Q: The target is an HTH arsR-type domain-containing protein.

Target sequence: MRRAHHPATGELSLPEVMAALSDPLRIGLVRVLADGAERGWGELRAPVAKSTLSHHLRVLRDAGVTRTRQEGTRCFVTLRRQDLDERFPGLVGALLEAAGAENVGSGVYLAPGADSTAACP

Starting minibinder: MFDFEKFEKYASSKGARKLTKALLKKFKSKQKNNKDLTKRQKENIKELIEILEEMLEYYDKKYQ

This is the structural model for those sequences.
């Protein structure tokens, strides 16, 4: 059965969140979204095919790590940091600290000024 | 539910184990210094520690 795209904060599952965060590329995505800014799908870059990047974003969304807002054919992604901090105090901060120290996910970056009309994957 | 197969595929065992150990150390410290935490937050930290210990155990068995 397909769940809602964004689990409620009270429905966040620690095993699912940890599984979603257990990939270097997905850690990199969290790092570039860490400032809380909403980012267009077309701004996100990684050293993988676009379909692979889309898969990773879907994994994060379904676990409740990110929120995807669709506006017509465009998608915008935000880290659900406040929700994660409420449910799992200190988790996001500890992850970012450890990932920064080891430079995990450094292949993921933002390309501001990229075509913000890029279709939602 | 943990997806250890995907985790194993995309992360080096050393890097993933090191991250898990760092998180575990951080949350055990937070558990000891829990004066400002709600009852629900304390329960969530306990559950997080248990899962992190299970993950570390998995890594040690798989890669020892």

All structures and binding effects here are computed predictions, not measurements.

In the first round, is binding preserved with the binder mutations Ala16→Asn and Gln41→Glu?

A: It is predicted to be preserved and improved, making this the current lead. The starting design has no reliable placement on the target. Now binder Asn16 hydrogen-bonds to the backbone of target Ser22, which alanine's side chain cannot do, and binder Glu41 rests against target Pro89. Either mutation could be responsible.

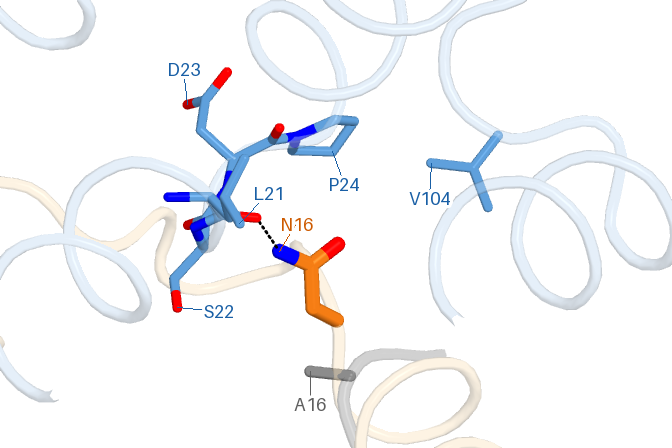
Binder Ala16→Asn near target Ser22 and Asp23, with the old side chain gray, the new one orange and target residues blue. Only one of the repeated predictions is pictured each time, with dashes for its possible hydrogen bonds; a bond that most other predictions lack is treated as absent in the text.

Q: I'm worried Ala11→Tyr, Lys26→Glu and Asn44→Val might wreck binding. Should I be?

A: Yes, binding is predicted to worsen, and the pose becomes uncertain. Binder Lys26 forms a salt bridge with target Glu97, which a glutamate would probably repel. Valine's side chain also cannot replace binder Asn44's hydrogen bonds to target Arg87.

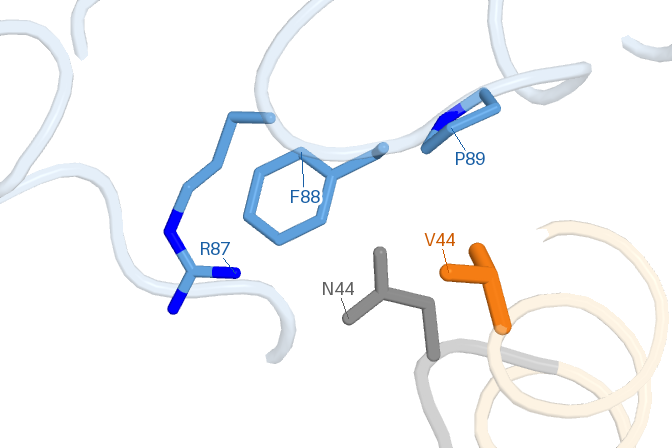
Binder Asn44→Val near target Arg87, Phe88 and Pro89.

Q: Estimate whether Phe2→Met, Leu23→Tyr and Asn44→Thr improve, impair or maintain binding.

A: They likely improve it greatly, and all are kept. In a shifted pose, binder Tyr23 lies against target Met18, Leu21, Ser22, Leu95 and Ala98 and hydrogen-bonds to Leu21's backbone, whereas leucine reaches only target Ala94 and Leu95. Binder Met2 settles against target Pro15, Glu16 and Ala19. These gains may outweigh binder position 44 losing its hydrogen bonds to target Arg87.

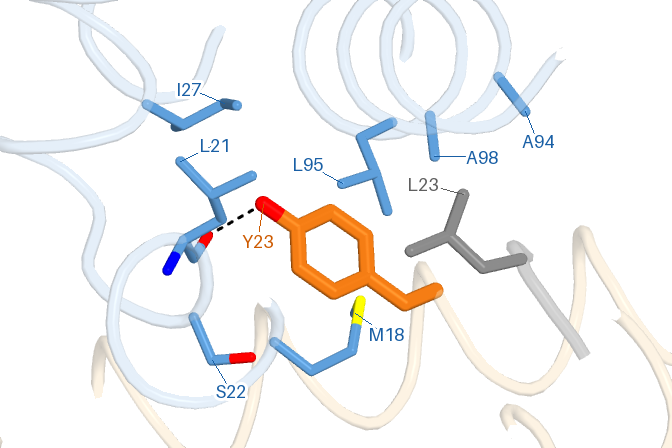
Binder Leu23→Tyr near target Met18, Leu21 and Leu95.

Q: Is binding preserved with Tyr23→Arg and Tyr59→Phe?

A: No, predicted binding falls sharply, with no dependable pose. Arginine brings a charge to the largely nonpolar patch that binder Tyr23 covers. That seems the likelier cause, since binder Tyr59 only grazes target Ser22.

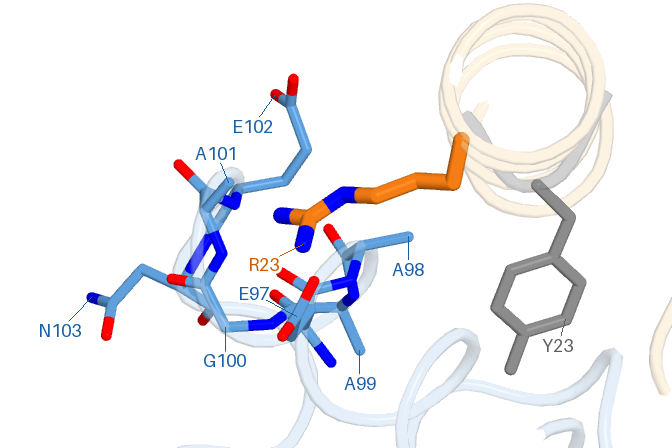
Binder Tyr23→Arg, overlaid on the earlier pose, near target Glu97, Ala98 and Glu102.

Q: Should I worry about Met2→Gln, Asn16→Thr and Leu19→Glu?

A: Yes, binding is predicted to be much worse, and the binder cannot be placed reliably. Binder Leu19 nestles among target residues including Pro24, Ile27 and Val104, where burying a carboxylate is probably costly. The other mutations also alter interface residues and may contribute.

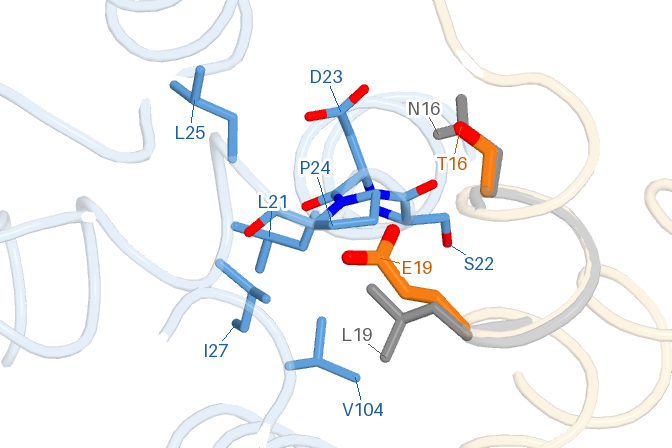
Binder Leu19→Glu and Asn16→Thr, overlaid on the earlier pose, near target Asp23, Pro24 and Ile27.

Q: What is your estimate for Gly15→Tyr, Lys26→His and Arg40→Gly?

A: They likely impair binding severely. Binder His26 stays against target Glu97 without lysine's salt bridge, and binder Gly40 loses arginine's hydrogen bonds to the target backbone at Glu86 and Arg87. Binder Tyr15 adds bulk yet only brushes target Pro24. The pose shifts too, obscuring the cause.

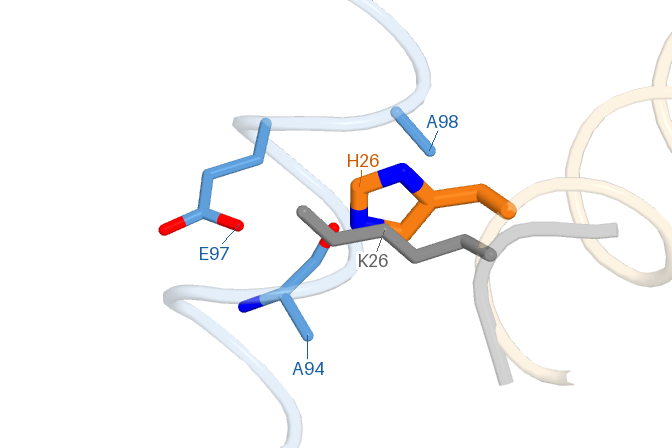
Binder Lys26→His near target Ala94, Glu97 and Ala98.

Q: Does binding survive Tyr10→Ala, Ala22→Ile and Leu48→Val?

A: Yes, it is predicted to improve, and this becomes the current lead. Binder Ile22 sits against target Ala98 and Glu102, which alanine hardly reaches. That may offset the trimming elsewhere: binder Ala10 gives up target Thr52 and His55, while binder Val48 keeps target Leu14 and Met18 but loses Leu91.

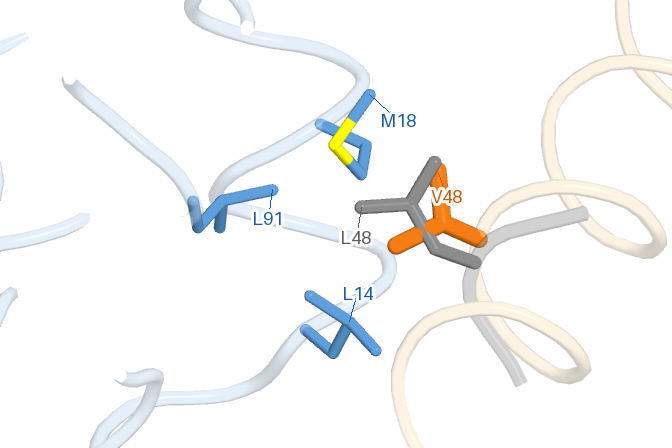
Binder Leu48→Val near target Leu14, Met18 and Leu91.

Q: Might Ser12→Lys, Phe27→Met and Tyr59→Ser wreck binding?

A: Yes, a large loss is predicted, with a different pose. Binder Phe27 covers target Leu91, Ala94 and Leu95, whereas methionine ends up at target Pro89. The other replaced residues have only glancing contacts, so losing the ring's hydrophobic fit is a plausible cause.

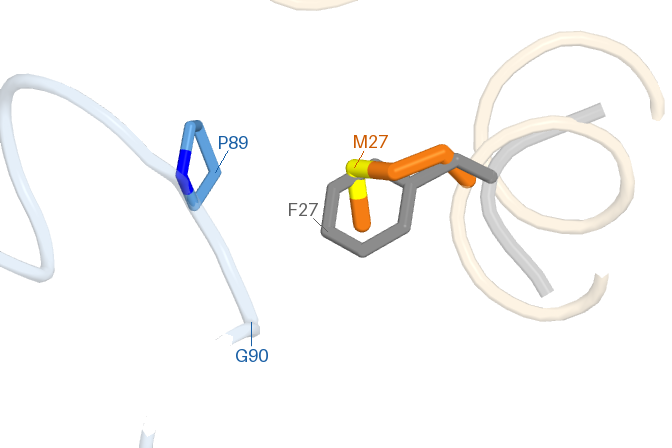
Binder Phe27→Met near target Pro89 and Gly90, with the old binder overlaid on the new pose.

Q: Would Tyr23→Ile, Lys26→Ile and Leu52→Gly improve, impair or maintain binding?

A: They likely impair it. Binder Ile23 retains target Leu95 but lacks the hydrogen bond to target Leu21, and binder Ile26 cannot pair with target Glu97. Binder Gly52 nearly loses hold of target Met18, and glycine may also loosen the binder's second helix.

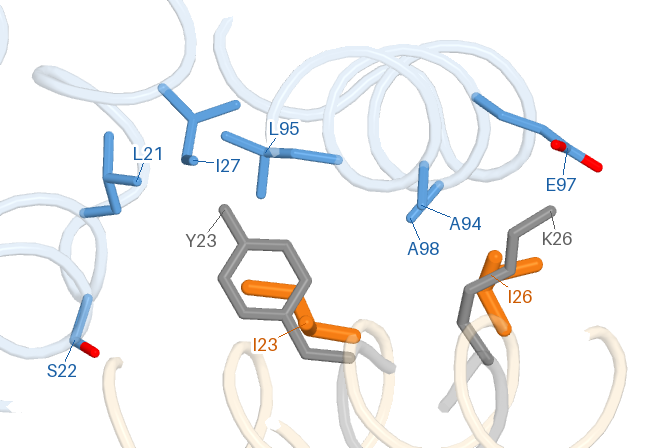
Binder Tyr23→Ile and Lys26→Ile near target Leu21, Leu95 and Glu97.

Q: Is binding preserved with Phe7→Leu, Leu19→Phe and Ile51→Leu?

A: No, it is predicted to be greatly reduced. Binder Phe19 keeps target Pro24 and Val104 but loses Ser22, Asp23, Ile27 and Ala99, suggesting that a flat ring fits poorly here. Binder Leu7 loses target Ala19, Ala20, Arg26 and Val59, while binder Leu51 keeps isoleucine's partners.

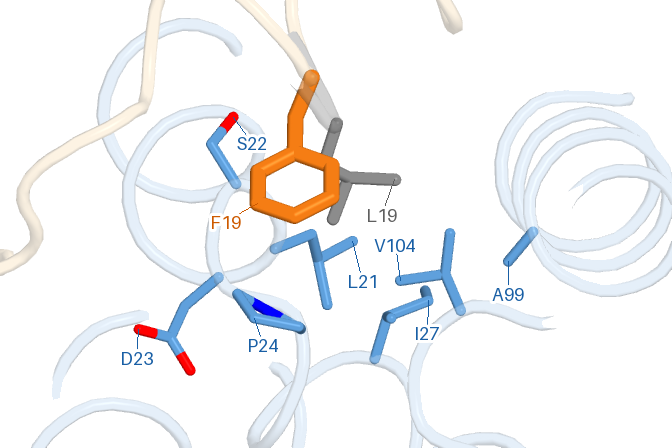
Binder Leu19→Phe near target Pro24, Ile27 and Val104.

Q: Should I be concerned about Leu19→Phe, Arg40→Met and Leu52→Arg?

A: Yes, modelled binding is far worse, with no trustworthy pose. Removing binder Arg40 should ease repulsion from target Arg87. However, the ring at binder position 19 and a charge where binder Leu52 meets target Met18 may cost much more.

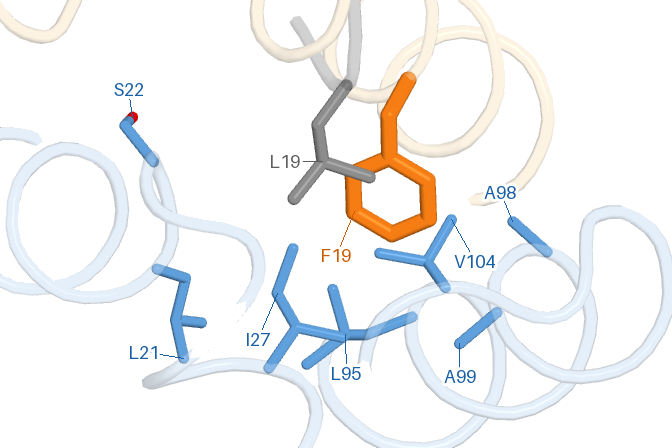
Binder Leu19→Phe near target Ile27, Ala99 and Val104.

Q: Estimate the effect of Tyr23→Gln with Leu52→Ala.

A: They likely impair binding badly, leaving the pose unresolved. Both remove hydrophobic surface, the first beside target Leu21 and Leu95 and the second beside target Met18. This round cannot separate their effects.

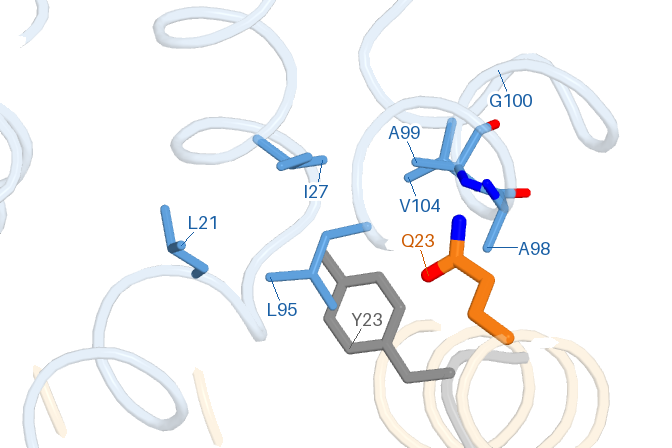
Binder Tyr23→Gln, overlaid on the earlier pose, near target Leu21, Leu95 and Ala98.

Q: Does binding hold with Phe4→Ile, Asn16→Ala and Ile51→Val?

A: Yes, it is predicted to be essentially preserved, and the current lead stays. Binder Val51 still meets target Leu14, Pro15 and Met18. Binder positions 4 and 16 release target Ala19 and Asp23 respectively, perhaps balanced by new contacts such as binder Ala10 with target Ala19.

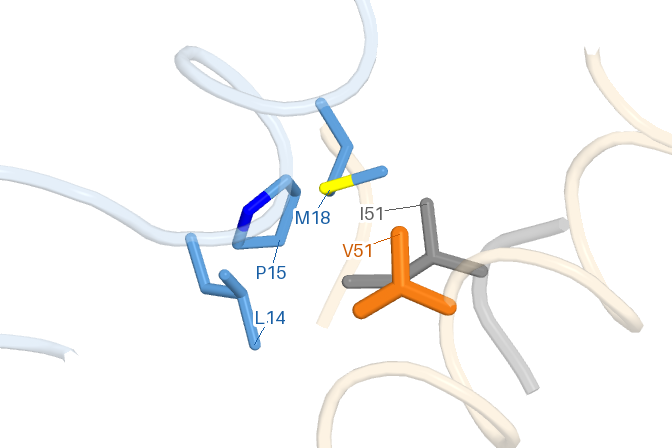
Binder Ile51→Val near target Leu14, Pro15 and Met18.

Q: I'm worried about Tyr23→Ile, Lys26→Gln and Glu47→Tyr. Should I be?

A: No, they seem to leave predicted binding alone, though they are not kept. The hydrogen bond to target Leu21 and binder Lys26's salt bridge disappear. Possibly compensating, binder Lys30 pairs with target Glu97, and binder Tyr47 reaches target Pro15 as well as Leu14. Tolerance of Ile23 here casts suspicion on Leu52→Gly in the earlier round.

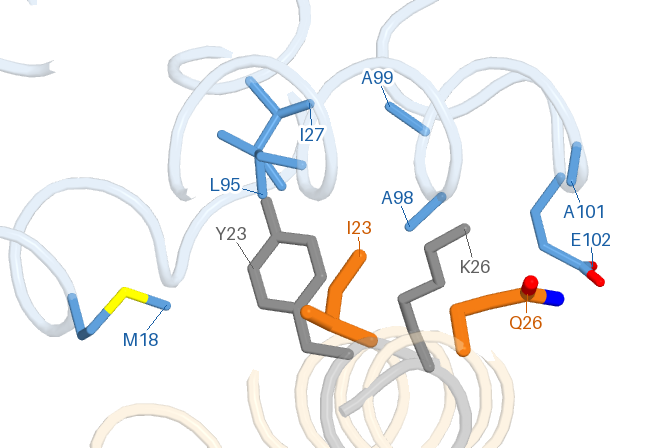
Binder Tyr23→Ile and Lys26→Gln near target Leu95 and Ala98.

Q: How do you expect Met2→Phe, Gly15→Ser and Leu19→Ile to affect binding?

A: They likely maintain it, so the current lead stands. Binder Ile19 keeps leucine's partners except target Ala99, consistent with a site that suits branched aliphatic side chains. Binder Ser15 engages target Pro24 more fully, while binder Phe2 loses target Ala19.

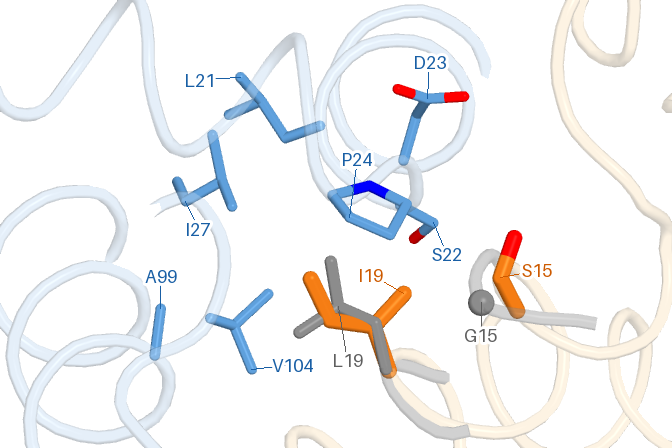
Binder Leu19→Ile and Gly15→Ser near target Pro24, Ile27 and Val104.

Q: Is binding preserved with Phe7→Gln, Lys26→His and Arg40→Gly?

A: Preserved and improved, by prediction, making this the current lead. Binder Gln7 gives up phenylalanine's contacts, but binder His26 trades the salt bridge for hydrogen bonds to target Glu97 and the backbone of target Ala94. Binder Gly40 removes a positive charge near target Arg87. The same pair fares poorly alongside Gly15→Tyr, which may implicate that tyrosine, although the surrounding sequence also differs.

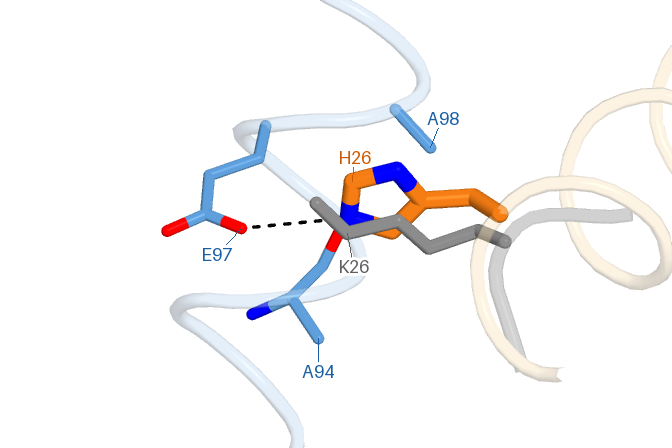
Binder Lys26→His near target Ala94, Glu97 and Ala98.

Q: Could Lys28→Arg, Asn34→Pro and Ile51→Leu wreck binding?

A: No, computed binding is about the same, and the current lead remains. Binder positions 28, in the first helix, and 34, in the loop, make no lasting target contact before or after. Binder Leu51 covers target Leu14, Pro15 and Met18 as isoleucine does.

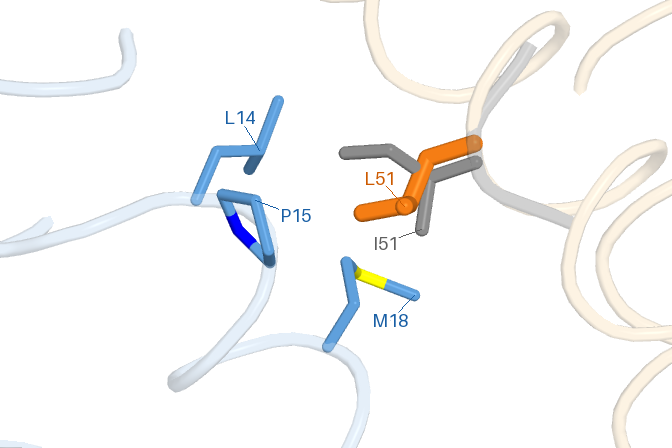
Binder Ile51→Leu near target Leu14, Pro15 and Met18.

Q: Estimate whether Glu8→Asn, Glu41→Ile and Met55→Ile improve, impair or maintain binding.

A: They likely impair it. The shorter binder Asn8 loses a hydrogen bond to target Thr52, and binder Ile55 loses light contacts with target Met18 and Ala19. Either loss may matter, as may the missing charge at binder position 41, although it still meets target Pro89.

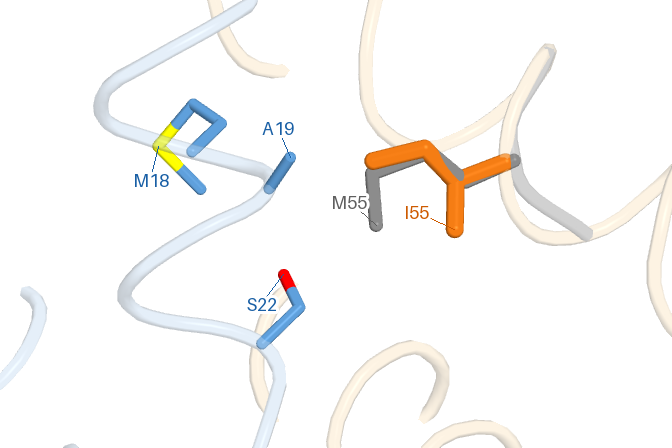
Binder Met55→Ile near target Met18, Ala19 and Ser22.

Q: Which design is best overall?

A: The one from the Phe7→Gln, Lys26→His and Arg40→Gly round, which also carries Phe2→Met, Tyr10→Ala, Ala16→Asn, Ala22→Ile, Leu23→Tyr, Gln41→Glu, Asn44→Thr and Leu48→Val. It is predicted to bind far better than the start, with a confidently modelled interface.

Final sequence: MMDFEKQEKAASSKGNRKLTKIYLKHFKSKQKNNKDLTKGEKETIKEVIEILEEMLEYYDKKYQ

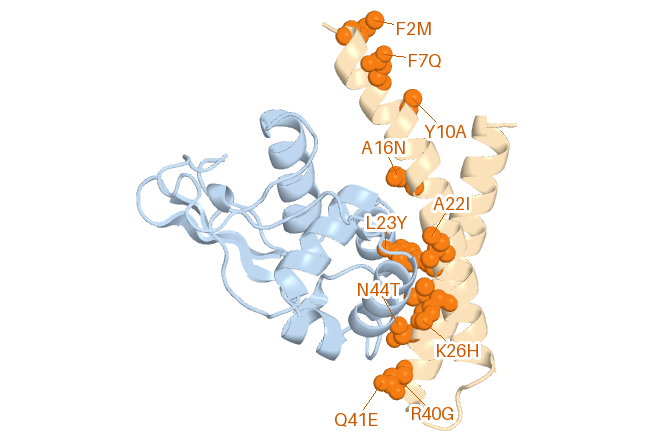
The final complex, with the target pale blue, the binder pale orange and side chains that differ from the start as orange spheres.

Q: What does this target want from a binder?

A: The predictions favor a hydrophobic face spanning both binder helices, though individual preferences are inferred from grouped mutations. On the first helix, that means leucine or isoleucine at 19 against target Pro24, Ile27 and Val104, isoleucine at 22 against target Ala98, tyrosine or possibly isoleucine at 23 against target Leu95, and phenylalanine at 27 against target Leu91. On the second, aliphatic side chains at 48, 51 and 52 cover the target's Leu14 and Met18 patch, with 51 accepting isoleucine, leucine or valine.

Around that face, the favored design has polar partners: binder His26 and Lys30 for target Glu97, binder Glu8 for target Thr52, binder Ser12 for target Asp23, and binder Thr44 for target Pro89's backbone. In the binder, the predictions argue against glutamate or phenylalanine at 19, arginine or glutamine at 23, glutamate at 26, methionine at 27, and a tiny or charged residue at 52.